# Swapping residues in a nanobody against a YjcQ family protein

The target is a YjcQ family protein from Bacillota, possibly a single domain of it.

Target sequence: MAKDDYFVIAYKILAYLYANLKACEDLDVETIMHNSPYIDIGESYWCYIIEHLLKDGYIEGISIKNGLDGFVYISNLDKIRITPLGIEFLKSESTMQKAKDFLKDIKAMIPMI

Starting nanobody, numbered sequentially along the chain: QVQLVESGGGLVQAGGSLRLSCTASGYTGPIPPMAWYRQAPGKERELVAAISDDGTTEYADSVKGRFTISRDNTKNTVSLQMDSLKPEDTAVYYCNALLRWGPKPLRLEFWGQGTQVTVSS

All structures and binding outcomes here are computed predictions, with no experimental measurements behind them.

## L98I and F110Q

The starting design is our first reference. In its CDR3, L98 rests against target Y73 and F110 against target D78. What L98I and F110Q do to predicted binding is weaken it. I98 still meets Y73, but Q110 only grazes D78. Losing the ring may be the cost, though the paired swaps cannot be separated.

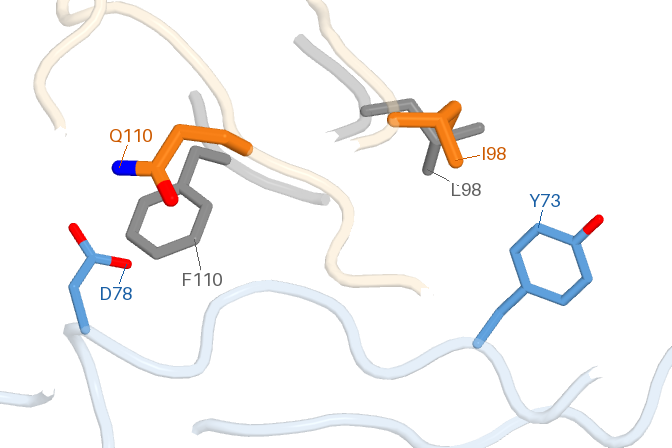
L98I and F110Q beside target Y73 and D78, with old side chains gray, new ones orange and target residues blue. Dashes in these pictures mark polar contacts in a single prediction; the text goes by what most predictions agree on, which may be fewer bonds.

## L106T

CDR3 residue L106 nestles among target E43, W46, V72 and I74, its backbone hydrogen-bonded to E43. L106T appears detrimental to modelled binding. Threonine adds a hydrogen bond to E43 and touches C47, but loses W46 and V72. This largely hydrophobic pocket probably suits leucine's shape better.

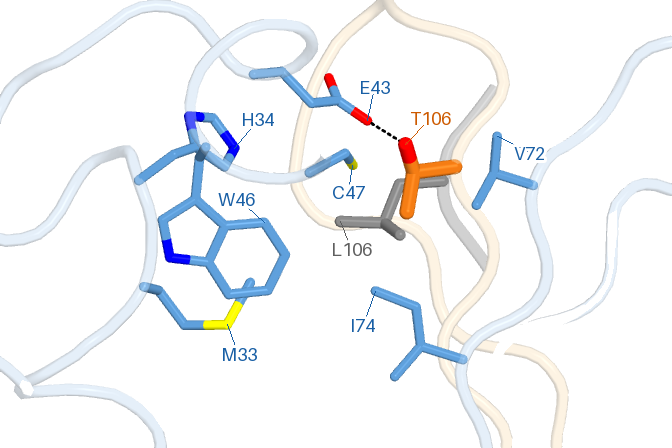
L106T among target residues including E43, W46, C47, V72 and I74.

## T56D and R100Q

Neither T56 in CDR2 nor R100 in CDR3 holds a lasting contact with the target. At a quick pass, T56D with R100Q seems binding-neutral in the prediction. The new residues also stay clear, which likely explains the indifference. The reference stands.

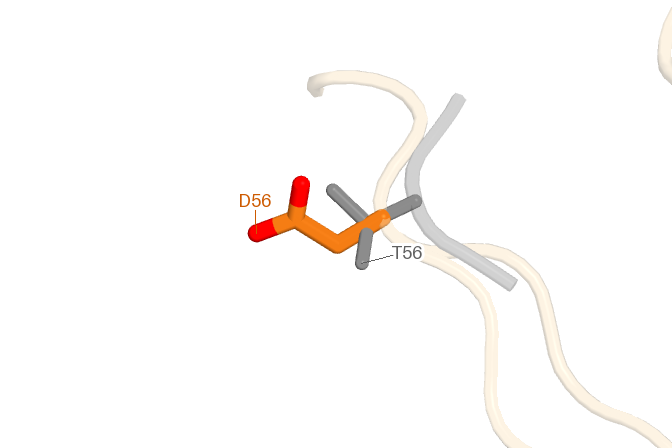
T56D, with no target residue near enough to draw.

## F110R

Arginine replaces the nanobody ring that lies against target D78. What F110R does to predicted binding is weaken it sharply. The candidate has no reliable pose, so there are no contacts to interpret. A salt bridge looks plausible on paper, but a nearby acid is evidently not enough to favor arginine.

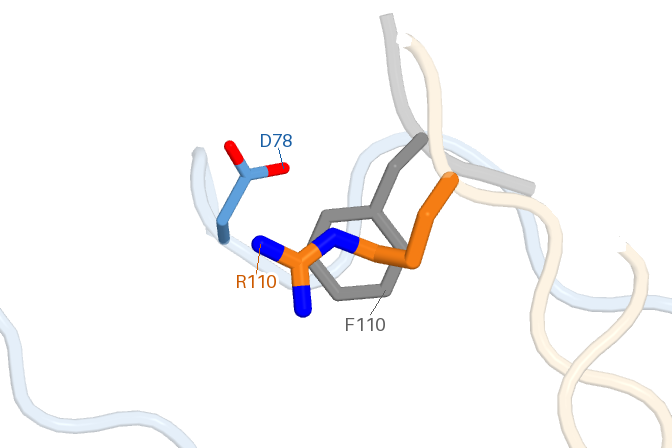
F110R beside target D78.

## P105F

CDR3 residue P105 touches target F71 and makes a backbone hydrogen bond with V72. P105F appears beneficial to computed binding and becomes the reference. Phenylalanine keeps both interactions, spreads onto E43, S44 and V72, and adds a backbone hydrogen bond to E43. The gain probably comes from covering more surface, perhaps helped by the backbone NH that proline lacks.

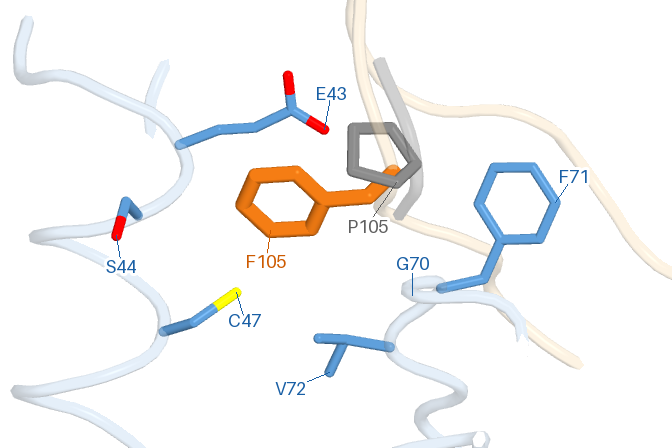
P105F with target residues including E43, S44, F71 and V72.

## L108V

In the new reference, CDR3 residue L108 contacts target M33, I74 and L77. On a first look, L108V seems neutral for predicted binding. Valine reaches only L77, and the neighboring nanobody E109 loses its backbone bond to target N76. Those interactions may be dispensable, but nothing is gained and leucine stays.

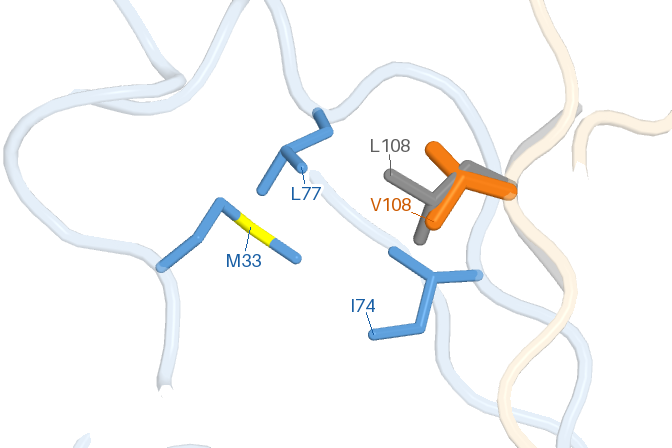
L108V with target M33, I74 and L77.

## W101I and R107T

In CDR3, W101 lies on target E30 and M33 and hydrogen-bonds to H34 and N35. R107 lies along target F71 and Y73, pairing its backbone with V72 and I74. What these swaps do to modelled binding is weaken it greatly. I101 retains only M33, while T107 keeps the backbone pairing and Y73 but loses F71. Both smaller side chains give up surface, and either could be responsible.

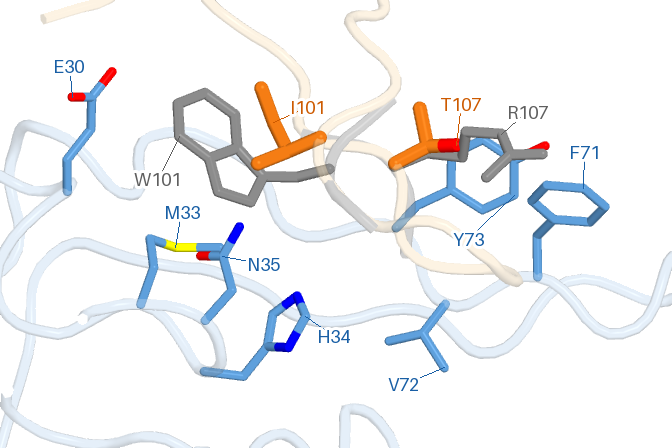
W101I and R107T with target residues including E30, M33, N35, F71 and Y73.

## P33N

Nanobody P33, in CDR1, has no persistent target contact. P33N appears severely detrimental to predicted binding. No trustworthy pose emerges. Since proline restricts the backbone, my guess is that it holds the nanobody's loops in a useful shape.

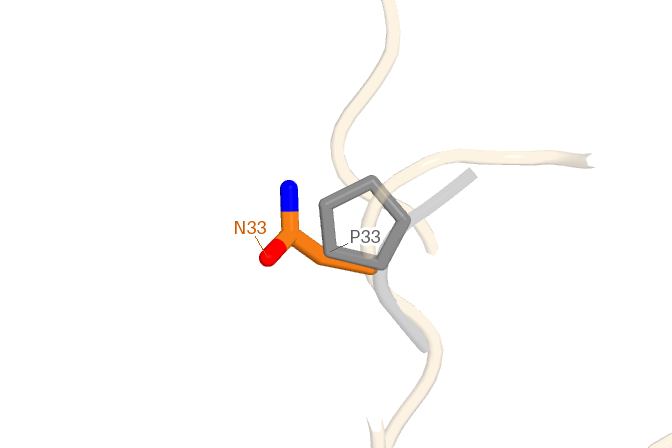
P33N laid onto the earlier design's pose, with no target residue near enough to draw.

## G102Y and E109N

In CDR3, G102 just brushes target H34 and E43. E109 pairs its backbone with target I74 and N76, and both touches and hydrogen-bonds to S75. At a quick pass, this candidate seems to hurt computed binding badly. N109 preserves those contacts and Y102 only skims H34 and N35, but nanobody W101 loses its hold on M33, H34 and N35. Tyrosine may disturb the loop there, although neither swap is isolated.

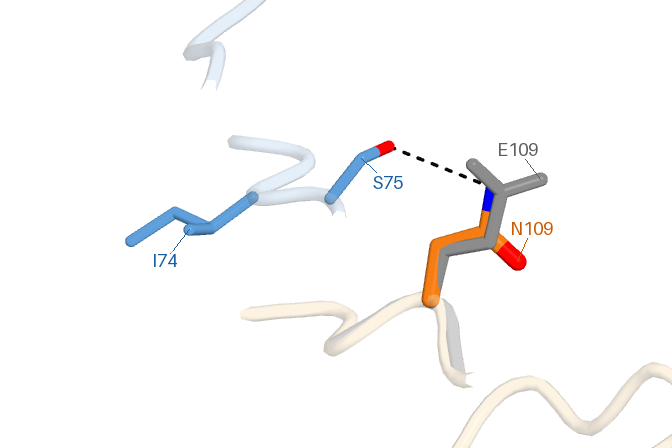
E109N with target I74 and S75.

## L106W and F110W

Tryptophan replaces both nanobody L106, in the pocket by target W46, and F110, against target D78. What the pair does to predicted binding is weaken it substantially. W110 still meets D78, while W106 reaches M33, H34 and C47 but loses I74. Nearby, nanobody W101 loses its bond to N35, K104 its backbone bond to E43, and F105 its contact with F71. The added bulk seems to displace the loop, though I cannot blame one ring.

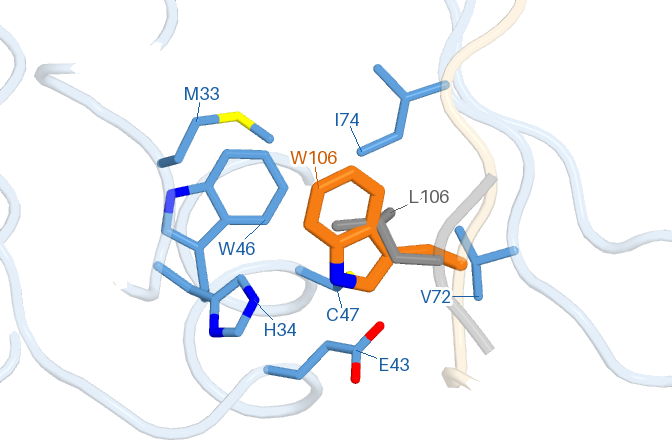
L106W among target residues including M33, H34, E43, W46 and C47.

## F110L

Here nanobody F110, which leans on target D78, becomes an aliphatic residue. F110L appears strongly detrimental to modelled binding. Leucine makes no lasting contact, and the nanobody also loses the links from W101 to N35, L108 to M33 and E109 to N76. Hydrophobicity alone seems insufficient, and the phenyl ring's shape may help seat the whole loop.

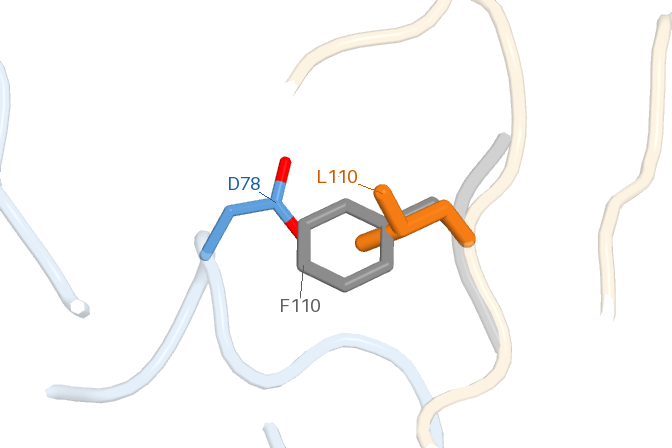
F110L beside target D78.

## E109P

Nanobody E109 bonds to target S75 and, backbone to backbone, to I74 and N76. On a first look, E109P seems to hurt predicted binding severely. The candidate finds no dependable pose. Proline has no amide hydrogen and constrains the chain, so it probably breaks the pairing with the target's strand.

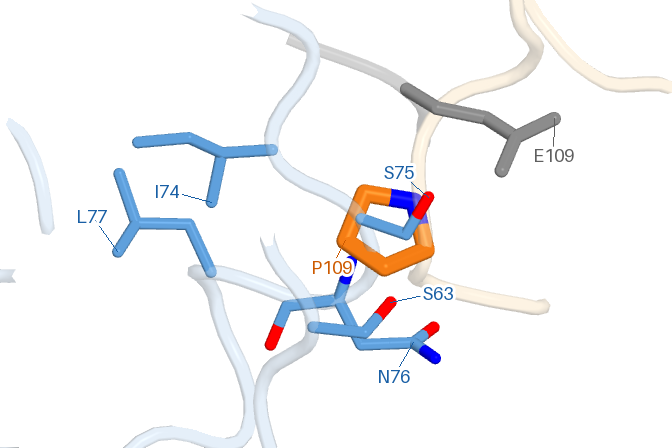
E109P laid onto the earlier design's pose, near target I74, S75, N76 and L77.

## L98T and K104G

Nanobody L98 touches target Y73, while K104 lies against target E43 and bonds to it through the backbone. What L98T and K104G do to predicted binding is strengthen it, and both join P105F in the reference. T98 keeps Y73, G104 only brushes E43 and F71, and nanobody W101 loses its backbone bond to H34. The contacts do not explain the gain. Glycine might ease the loop's turn, but neither swap is tested alone.

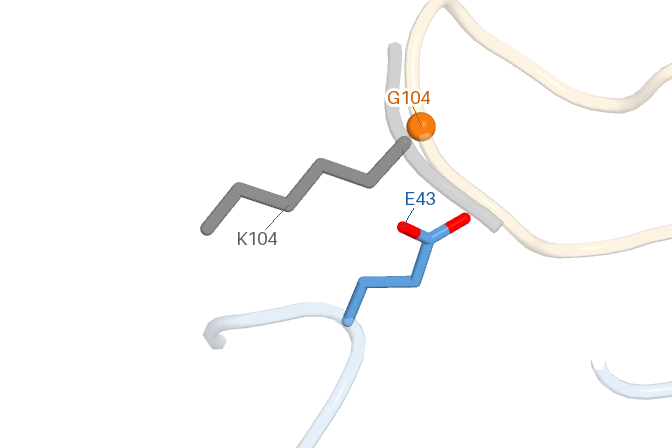
K104G beside target E43.

## P33N and L108V

Nanobody P33 still has no regular target partner, while L108 meets target M33, I74 and L77. Together, P33N and L108V appear highly detrimental to computed binding. N33 stays off the target and V108 keeps only L77. Nanobody F105 loses a contact with C47, and a backbone bond to E43 shifts from L106 to G104. The earlier single swaps point to P33N as the likelier cause.

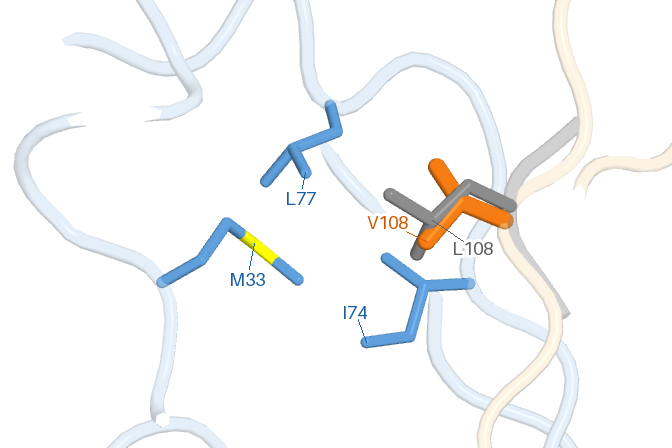
L108V with target M33, I74 and L77.

## E109D

This swap shortens the nanobody side chain that meets target S75, leaving its charge intact. At a quick pass, E109D seems to hurt predicted binding. Aspartate keeps the same interactions with I74, S75 and N76, so contacts offer no explanation. Glutamate may simply fit a strand-like backbone more comfortably.

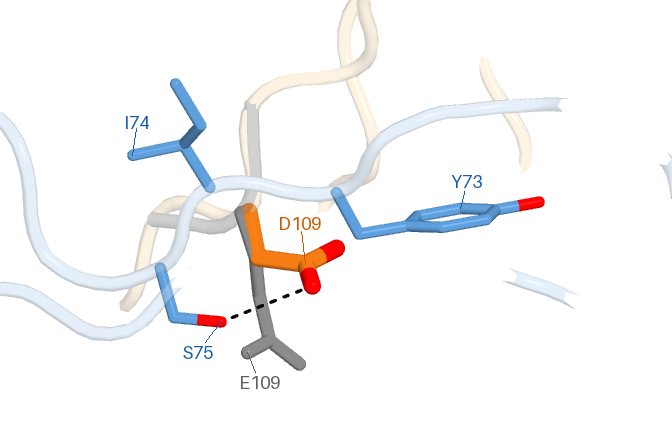
E109D with target Y73, I74 and S75.

## P33N on its own

Nanobody P33, which lacks a steady target partner, is now swapped alone in the current reference. What P33N does to modelled binding is weaken it drastically. N33 makes no lasting contact, and nanobody F105 again loses target C47. This swap suffices for a large loss, consistent with an indirect role in supporting CDR3.

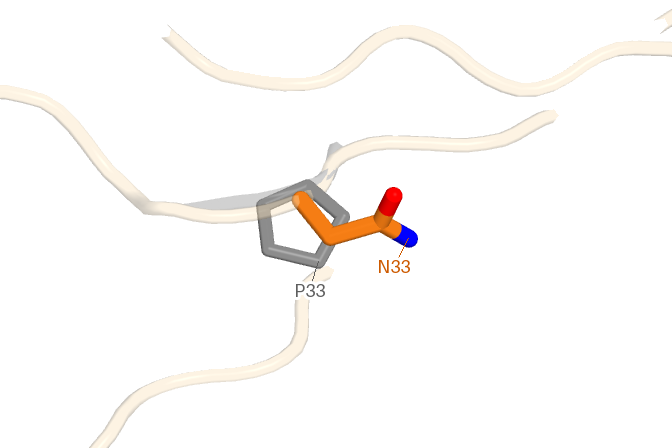
P33N, with no target residue near enough to draw.

## P32V

The adjacent CDR1 proline, P32, likewise has no stable target contact. P32V appears detrimental to predicted binding, though less so than P33N. Valine stays off the target too, and a new contact between nanobody Q1 and target D26 does not compensate. Lost loop rigidity is a plausible cause.

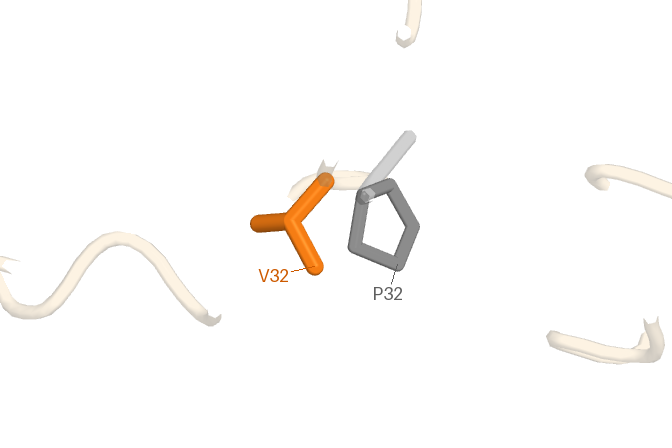
P32V, with no target residue near enough to draw.

## E58D

CDR2 residue E58 has no sustained contact with the target. On a first look, E58D seems neutral for computed binding. Aspartate keeps the charge and makes no lasting contact either, so presumably little changes. The reference stays.

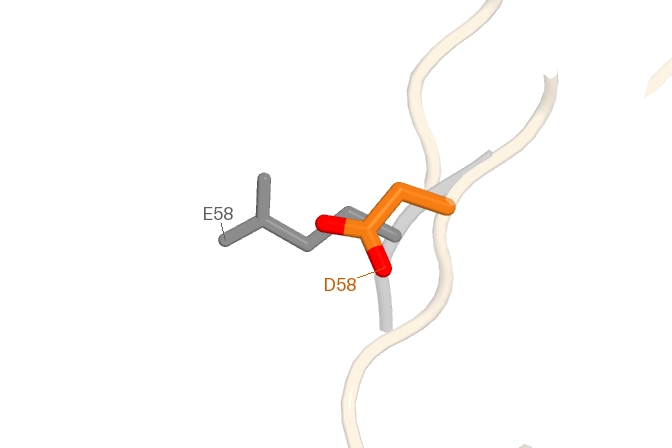
E58D, with no target residue near enough to draw.

## The resulting design

The best design carries L98T, K104G and P105F. It is predicted to bind far better than the start, with a confidently modelled interface.

Final sequence: QVQLVESGGGLVQAGGSLRLSCTASGYTGPIPPMAWYRQAPGKERELVAAISDDGTTEYADSVKGRFTISRDNTKNTVSLQMDSLKPEDTAVYYCNATLRWGPGFLRLEFWGQGTQVTVSS

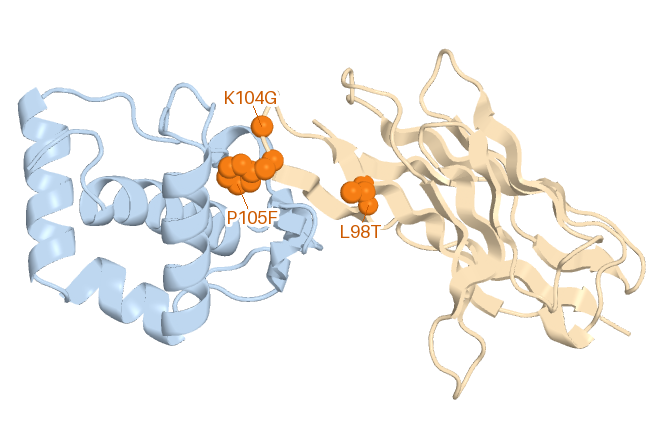
The whole final complex, with the target pale blue, the nanobody pale orange and side chains that differ from the start as orange spheres.

## What this target wants

The predictions favor a CDR3 whose backbone, at 105, 107 and 109, pairs with the target from V72 to N76. Along that stretch they prefer phenylalanine at 105 against target E43, S44, C47 and F71, and leucine at 106 in the pocket by W46. Position 109 does best with glutamate at S75, and 110 with phenylalanine against D78. Position 108 accepts either leucine or valine against L77.

Nanobody W101, over target E30 and M33, and R107, along F71 and Y73, look worth keeping, although they are only changed together. Likewise, T98 and G104 are favored only as a pair.

The predictions argue against proline or aspartate at 109, threonine at 106, arginine or leucine at 110, and tryptophan at both 106 and 110. They also favor keeping the CDR1 prolines, especially P33, which seem to matter without holding the target themselves.